Q: What surface of the target does this antibody Fv cover? The target is the archaeal MJ1316 RNA cyclic group end recognition domain-containing protein.

Target sequence: MVYPREVLNKFKWTDGESLDDATIWYIHRGSPGDIMAISGRRIKNLGPGFFEVDDATIPYHRILRIEYRGEVVFDKEVESARQEKDSTTQQ

Starting design: VH: EVQLVQSGAEVKKPGSSVKVSCKASGGTISNYPVSWVRQAPGQGLEWMGGIIPSGDVTNYAQKFQGRVTITADESTSTAYMELSSLRSEDTAVYYCARGFIERGRLGIYYDSWGQGTLVTVSS VL: NFMLTQPHSVSESPGKTVTISCTRSSGSIGSYGVYWYQQRPGSAPTTVIYRNDKRPSGVPDRFSGSIDSSSNSASLTISGLKTEDEADYYCQSYGRSSNQMVFGGGTKLTVL

Co-folded model of the target and the binder:
């Protein structure tokens, strides 16, 4: 199980890693296709249930994908499919 | 209706740099992905990199990492691609394309392409 | 990373149907979306199919896209071929990054 908050905090607090190398794709009403992508360098704060960008507070559950150094490290559709598969396998 | 107009053809010497512009008219590039794709004579399409200006997001193909710089000026709705240390194999038509981010599988659908810019690299 | 393999050329008569294949070397073909572009000589590419099987506005319904998971391939099918369909066709998909485009080698369609 992969949680976006834990992924982002790992990049922020682990030596040799940096939020600056992350790209966060999230639901944003008003953007084309209702999706926005930002560089992790624009994250001002990682709160308990949300992250802050400029003057906005964005819940982690709006995150659809996190990319880090050109690789996908979180994908909401992949995590949903894995959750269903794990439940079926436990039978 | 967005139209992408690119700068004119260029002839360059090996070792120099080229900067191609891509201006959107009838729209904006601010939260729209803009990609650069090249096509060498008689060859297929090759992605070089892209930018999402409002999010300060850039990505480059591994092949071009270190030689390509993609930037945007939101106030003029213009994207730029600069390729340095030019070689003869960089002779190609360079295209810009503007898309939007699709819902669902989180892909990019490109709805507009520029007319292309021929860059010829010769001594 | 991965490769997209297309036949080098295909040909068919006006009024007939042609199918152009696109095989992905690693990862599931439909998971990242498959896009098809038409390019006439001297022109920029235009999108004829996006996200596996969807047509942009203005593209005739005789253009269709499909996925075959068993062969890990995508197909562009053009029915009722017209001479104006003669062009190069590229498949394209995304890799690890959402905007990392990977193109197939292209297929030259000749309408005889």
């Amino acid at each position: 199980m992969v949680y976006p908050r834990e992924v982002l905090n790992k990049f922020k607090w682990t030596d040799g890693e940096s939020l600056d190398d992350a790209t966060i794709w999230y639901i944003h009403r008003g953007s084309p296709g209702d999706i926005m992508a930002i560089s992790g360098r624009r994250i001002k704060n990682l709160g308990p249930g949300f992250f802050e960008v400029d003057d906005a507070t964005i819940p982690y559950h709006r995150i659809l994908r996190i990319e880090y150094r050109g690789e996908v490290v979180f994908d909401k559709e992949v995590e949903s499919a894995r959750q269903e598969k794990d439940s079926t396998t436990q039978q | 209706e967005v139209q992408l107009v690119q700068s004119g053809a260029e002839v360059k010497k090996p070792g120099s740099s080229v900067k191609v512009s891509c201006k959107a008219s009838g729209g904006t590039i601010s939260n729209y992905p803009v990609s650069w794709v090249r096509q060498a004579p008689g060859q297929g399409l090759e992605w070089m990199g892209g930018i999402i200006p409002s999010g300060d997001v850039t990505n480059y193909a591994q092949k071009f990492q270190g030689r390509v710089t993609i930037t945007a000026d939101e106030s003029t709705s213009t994207a730029y691609m600069e390729l340095s240390s030019l070689r003869s194999e960089d002779t190609a038509v360079y295209y810009c394309a503007r898309g939007f981010i699709e819902r669902g599988r989180l892909g990019i659908y490109y709805d507009s392409w520029g007319q292309g810019t021929l860059v010829t690299v010769s001594s | 990373n991965f490769m997209l393999t297309q036949p080098h050329s295909v040909s068919e008569s006006p009024g007939k149907t042609v199918t152009i294949s696109c095989t992905r070397s690693s990862g599931s073909i439909g998971s990242y979306g498959v896009y098809w572009y038409q390019q006439r000589p001297g022109s920029a590419p235009t999108t004829v199919i996006y996200r596996n099987d969807k047509r942009p506005s203005g593209v005739p319904d005789r253009f269709s896209g499909s996925i075959d998971s068993s062969s890990n391939s995508a197909s562009l099918t053009i029915s009722g071929l017209k001479t104006e369909d003669e062009a190069d066709y590229y498949c394209q998909s995304y890799g690890r990054s959402s905007n990392q485009m990977v193109f197939g080698g292209g297929t030259k369609l000749t309408v005889l």

A: It covers a largely hydrophobic patch of strands around target Trp25 and Ile35, bordered by a loop at Pro32, helical Arg41 and Arg42, and strand residues Arg65 and Glu67. All structures and binding effects here are predicted, not measured. HC and LC mark the binder's heavy and light chains, with numbering sequential along each chain. Each design is compared with the baseline, the best one so far.

Q: Is HC Y32I good or bad for binding?

A: Bad, by the prediction. In CDR-H1, HC Tyr32 rests against target Pro32, and isoleucine does too. Elsewhere, HC Asn31 gains contact with target Met36, while HC Asp56 loses a backbone hydrogen bond to target Arg41. A flat aromatic ring may suit proline better than a branched side chain does. Tyrosine stays.

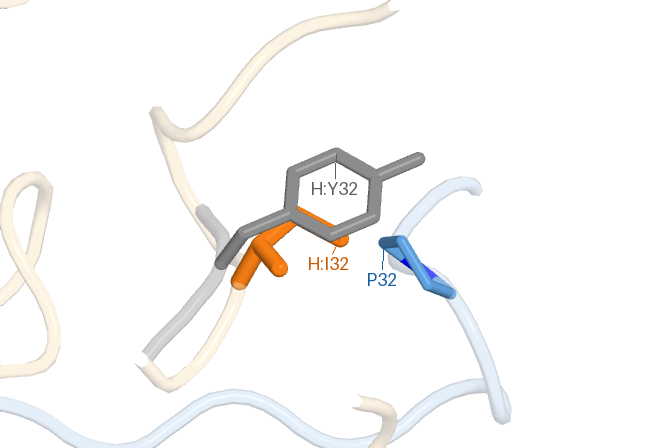
HC Y32I beside target Pro32, with the old side chain gray, the new one orange and the target blue. Throughout, dashed lines are the polar contacts of just the one model drawn; some don't hold up in repeat predictions, and the text doesn't count them.

Q: What's the verdict on HC V57W with LC S98L?

A: Very unfavourable, with much weaker predicted binding. In the baseline, HC Val57 of CDR-H2 nestles against target Thr23, Ala37 and Ile38, while LC Ser98 of CDR-L3 touches target Trp25 and hydrogen-bonds to Arg65 and Glu67. The variant cannot be placed reliably on the target. Tryptophan may be too bulky, but neither substitution can be blamed alone.

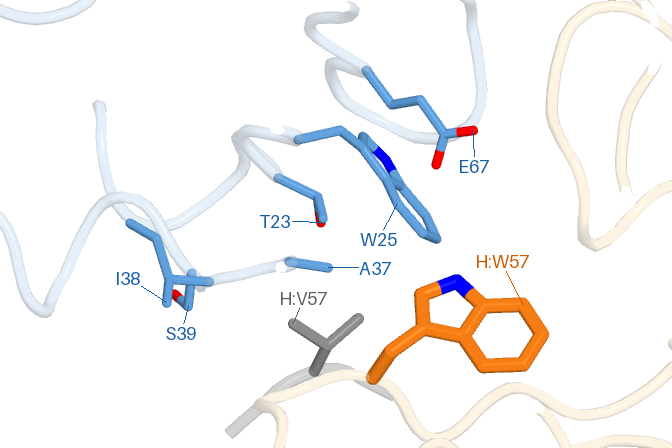
HC V57W with target residues including Thr23, Ala37 and Ile38.

Q: For HC I52T with HC R103Y, which way does binding move?

A: Sharply downward in the prediction. HC Ile52 in CDR-H2 originally meets target Trp25, and HC Arg103 in CDR-H3 meets target Ile35. The pair may disturb how the hydrophobic patch is covered, but there is no dependable bound structure to confirm that.

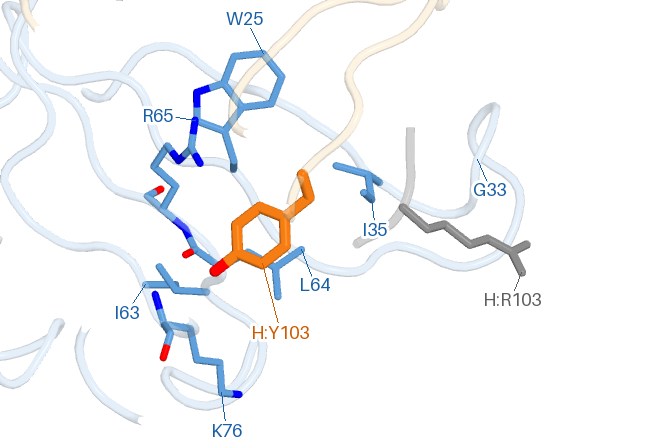
HC R103Y laid onto the earlier pose, with target residues including Trp25, Gly33 and Ile35.

Q: What happens if we go with LC S98F?

A: Nothing really; predicted binding is roughly unchanged. Phenylalanine keeps the contact with target Trp25 but gives up serine's hydrogen bonds to target Arg65 and Glu67. Aromatic packing perhaps offsets that loss. The starting design remains the baseline.

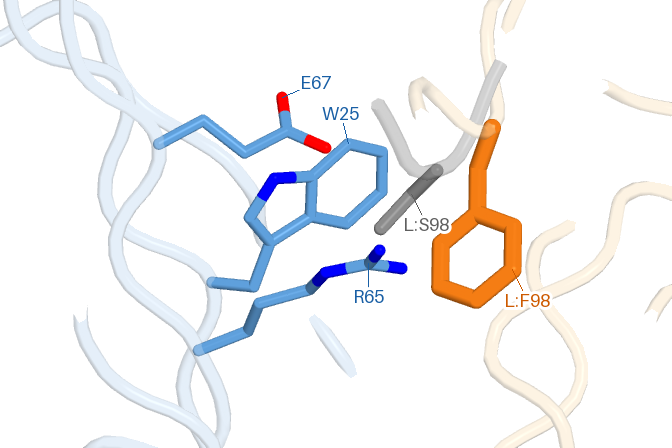
LC S98F with target Trp25, Arg65 and Glu67.

Q: Good or bad: HC N31W with HC I101A?

A: Bad, with a large predicted loss. In the baseline, HC Asn31 of CDR-H1 touches target Pro32, and HC Ile101 of CDR-H3 lies across target Trp25 and Ile35. How the variant would sit is uncertain. Alanine could leave that nonpolar surface uncovered, though the added tryptophan could also interfere.

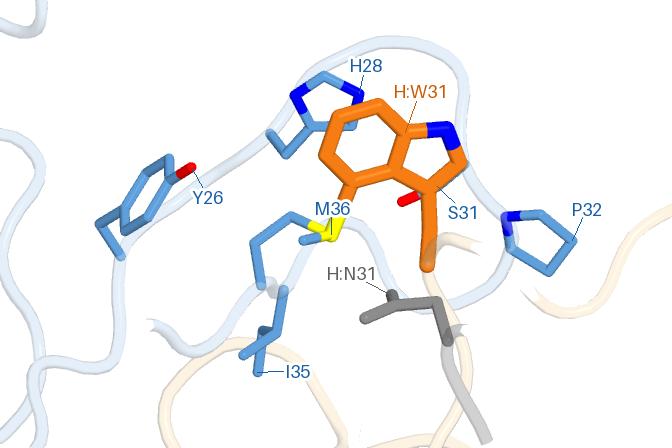
HC N31W with target residues including Ser31, Pro32 and Met36.

Q: What's the verdict on HC R103K?

A: Neutral, with computed binding about the same. Arginine leans on target Ile35, whereas lysine touches target Gly33 in the loop. Either long, positive side chain seems acceptable here, and arginine stays.

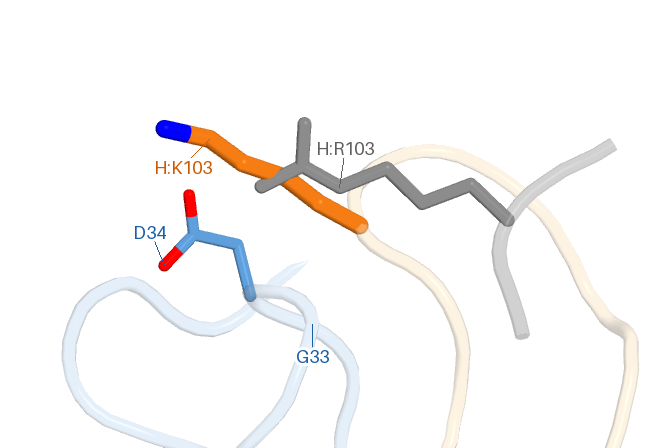
HC R103K near target Gly33 and Asp34, with the old binder laid onto the new pose.

Q: In which direction do HC R105Y and LC N99G take binding?

A: Upward: predicted binding improves, and both enter the baseline. Tyrosine in CDR-H3 keeps the backbone hydrogen bond that arginine makes to target Arg65. In CDR-L3, neither LC Asn99 nor its glycine replacement has a lasting contact with the target. The contacts don't explain the gain or show which substitution supplies it.

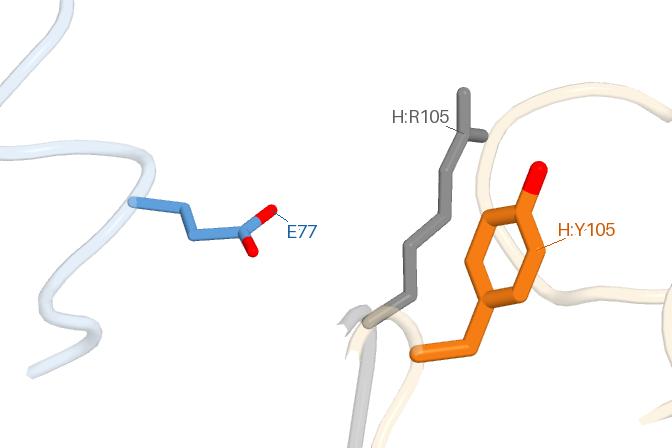
HC R105Y with target Glu77.

Q: What happens with LC R96Y?

A: Binding is expected to weaken. This CDR-L3 arginine only grazes target Glu67 and Val72, and tyrosine just brushes target Val72. Losing a positive charge near a glutamate may matter, though such faint contacts are thin evidence.

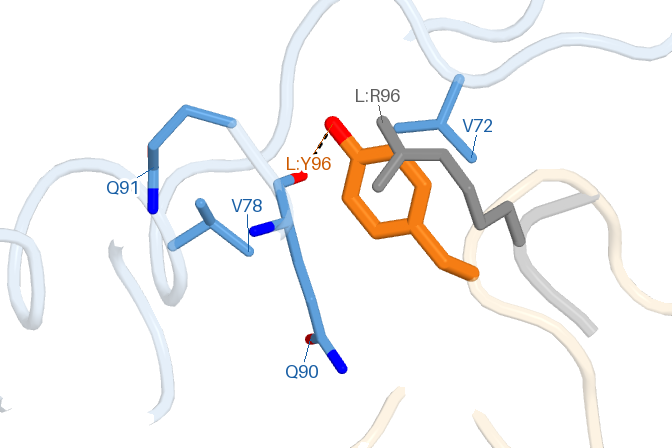
LC R96Y with target residues including Val72 and Val78, the old binder laid onto the new pose.

Q: Is HC S54I good or bad?

A: Bad: modelled binding falls steeply. This CDR-H2 position keeps its backbone hydrogen bond to target Arg42, and isoleucine adds contact with target Met36. However, HC Leu106 loses touch with target Ile35. The larger side chain may shift the binder, costing more than the new contact returns.

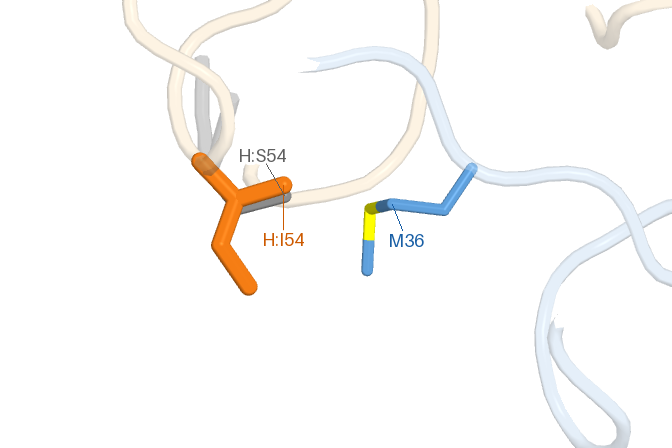
HC S54I with target Met36.

Q: And the verdict on LC S98R?

A: Favourable: predicted binding improves, so it joins the baseline. Arginine keeps the contact with target Trp25 and the backbone hydrogen bond to Glu67, trading serine's other hydrogen bonds for packing against target Arg65. That brings like charges together, but arginines can stack, and the packing may outweigh the repulsion. LC Ser97 also gains target Gly70, while HC Val57 loses target Ala37.

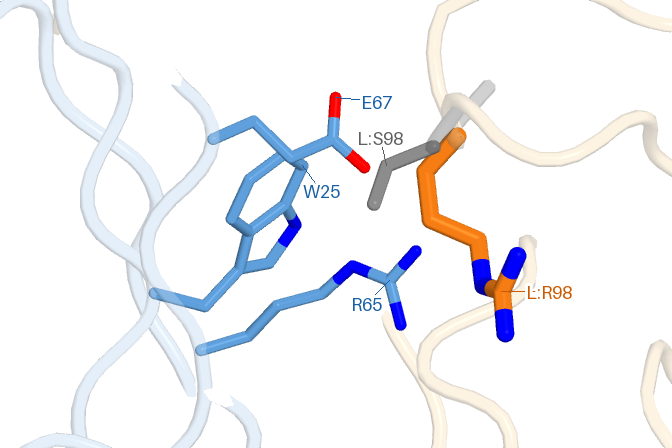
LC S98R with target Trp25, Arg65 and Glu67.

Q: Which way does binding go for HC I52Y with HC L106K?

A: Far downward, as modelled. HC Ile52 only skims target Ala37 in this baseline, and tyrosine settles against target Met36 and Ala37. But HC Leu106 in CDR-H3 fits among target Trp25, Ile35, Leu64 and Arg65, and lysine holds none of them. Other contacts rearrange, including a new salt bridge from HC Asp56 to target Arg42. Charge in leucine's nonpolar site is a plausible cause, though the two effects aren't separated.

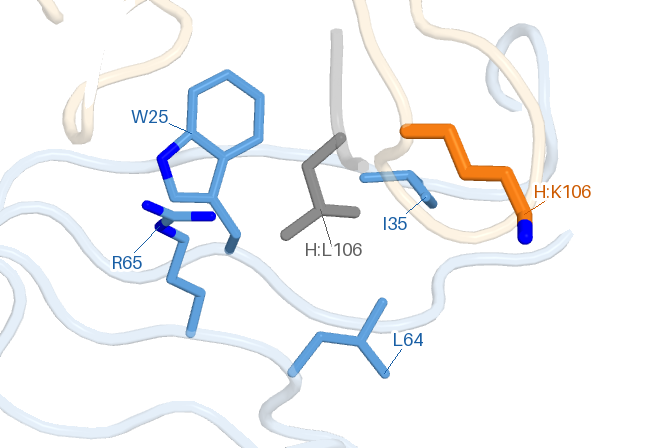
HC L106K with target Trp25, Ile35, Leu64 and Arg65.

Q: What if we go with LC R98L?

A: Predicted binding gets much weaker. Leucine retains target Trp25 but loses the packing with target Arg65 and the backbone hydrogen bond to Glu67. LC Arg96 also loses a salt bridge to target Glu71. Phenylalanine likewise touches only target Trp25 yet matches serine in the earlier baseline, so lost polar contacts are probably only part of the reason.

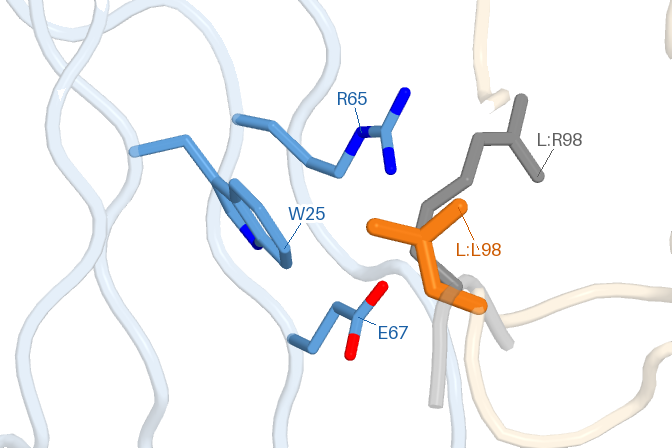
LC R98L with target Trp25, Arg65 and Glu67.

Q: Good or bad for binding: HC L106F?

A: Bad, according to the prediction. Phenylalanine keeps target Trp25, Leu64 and Arg65 but loses Ile35. Gains elsewhere, including a salt bridge from LC Arg98 to target Glu67, don't make up the difference. The site seems to need leucine's shape as well as its hydrophobicity.

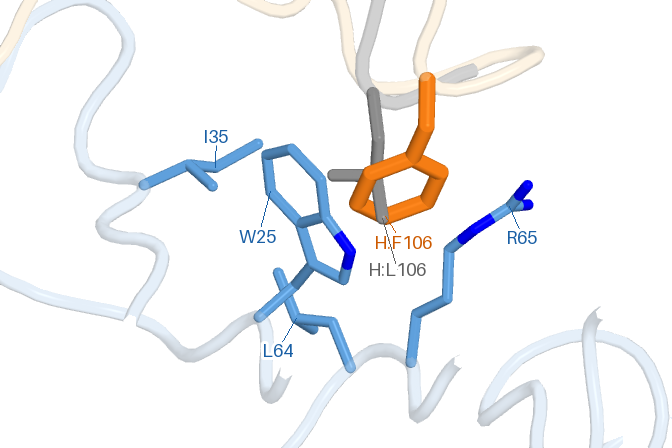
HC L106F with target Trp25, Ile35, Leu64 and Arg65.

Q: What's the verdict on HC I101G?

A: Strongly unfavourable for predicted binding. Glycine removes the side chain covering target Trp25 and Ile35, and no trustworthy bound arrangement emerges. Lost hydrophobic burial, perhaps with a floppier CDR-H3, is the likely reason.

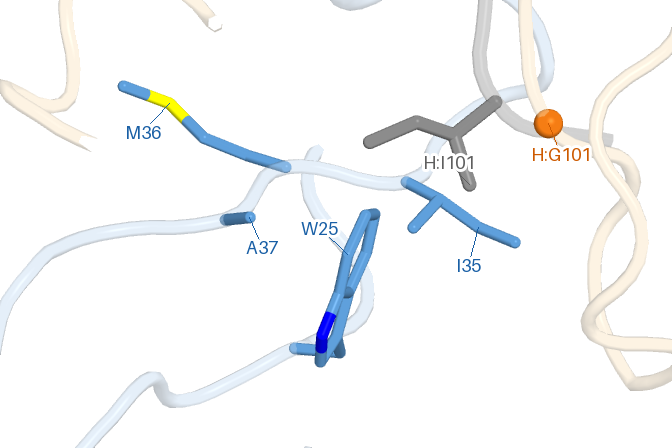
HC I101G with target Trp25, Ile35, Met36 and Ala37.

Q: For HC P33A, what's the direction of any change?

A: Upward: computed binding improves, making this the baseline. Neither proline nor alanine at this CDR-H1 position steadily touches the target. However, HC Ile101 now also reaches target Met36 and Ala37, and HC Asn31 moves from target Pro32 to Ser31. Removing proline's backbone constraint may let neighbouring loops settle more closely.

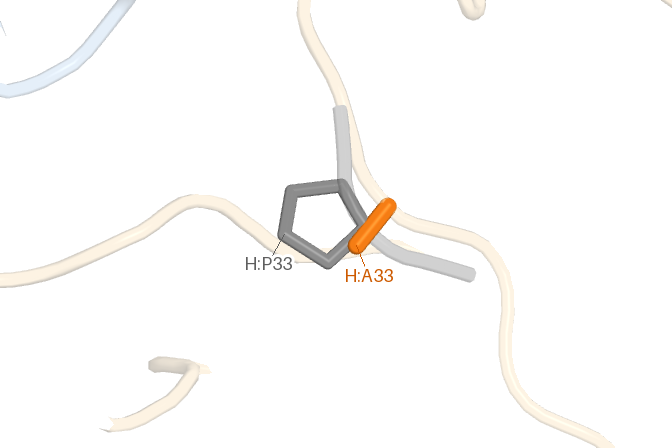
HC P33A, with no target residue near enough to be drawn.

Q: What happens to binding with HC D56W?

A: Very little, in the prediction. Tryptophan in CDR-H2 keeps the backbone hydrogen bond to target Arg41 and the contact with Arg42, while packing replaces aspartate's salt bridge to target Arg41. Aromatic rings pair well with arginine, so this may be an even trade. Aspartate stays.

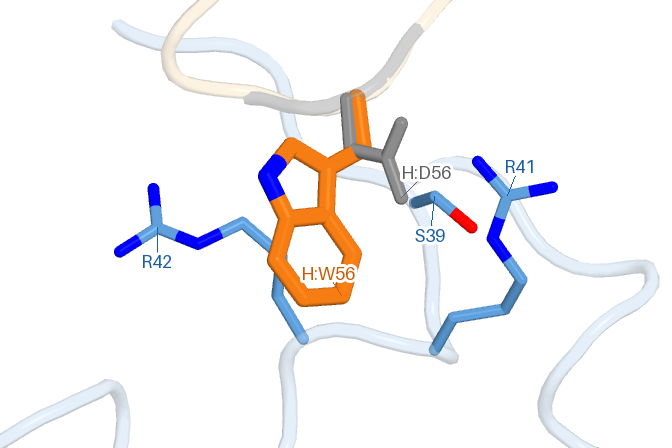
HC D56W with target Ser39, Arg41 and Arg42.

Q: Good or bad: HC I101V with LC R96S?

A: Bad, with far weaker binding predicted. Valine still meets target Trp25 and Ile35 but no longer reaches Met36 or Ala37. Serine preserves LC Arg96's backbone hydrogen bond to target Arg65 but removes its charge. Either substitution could contribute, and neither is kept.

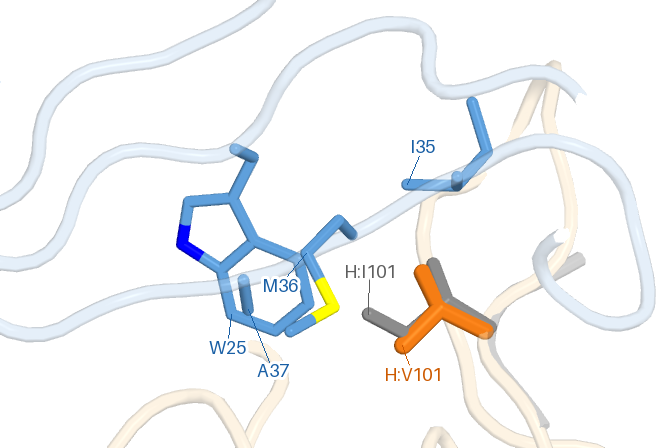
HC I101V with target Trp25, Ile35, Met36 and Ala37.

Q: Which design is best overall?

A: The one carrying HC P33A, HC R105Y, LC S98R and LC N99G. It is predicted to bind far better than the start, with a confidently modelled interface.

Final design: VH: EVQLVQSGAEVKKPGSSVKVSCKASGGTISNYAVSWVRQAPGQGLEWMGGIIPSGDVTNYAQKFQGRVTITADESTSTAYMELSSLRSEDTAVYYCARGFIERGYLGIYYDSWGQGTLVTVSS VL: NFMLTQPHSVSESPGKTVTISCTRSSGSIGSYGVYWYQQRPGSAPTTVIYRNDKRPSGVPDRFSGSIDSSSNSASLTISGLKTEDEADYYCQSYGRSRGQMVFGGGTKLTVL

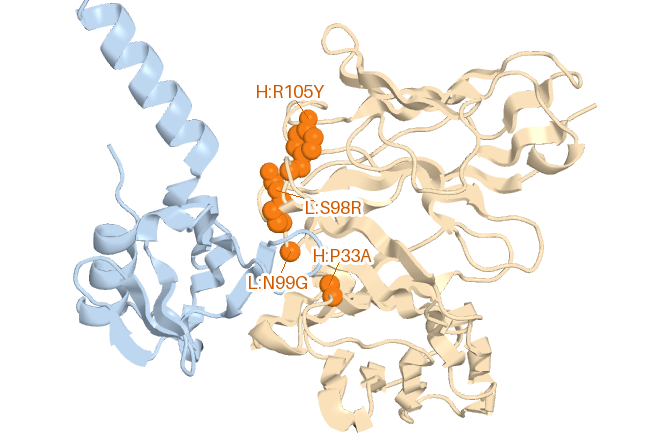
The whole final complex, with the target pale blue, the binder pale orange and side chains that differ from the start as orange spheres.

Q: So what does this target want from a binder?

A: The predictions favor branched hydrophobic side chains, HC Ile101 and HC Leu106, over target Trp25 and Ile35. Around them, they favor aromatic HC Tyr32 against target Pro32, small HC Ser54 near target Arg42, and long LC Arg98 alongside target Trp25 and Arg65. Indirect effects seem to count too, since alanine is preferred to proline at HC position 33. HC Tyr105 and LC Gly99 are supported only as a pair, while HC position 56 tolerates tryptophan and HC position 103 lysine.

They argue against stripping away HC Ile101's side chain, making HC Leu106 aromatic or probably charged, adding branched bulk at HC Ser54, and replacing LC Arg96 with tyrosine or LC Arg98 with leucine.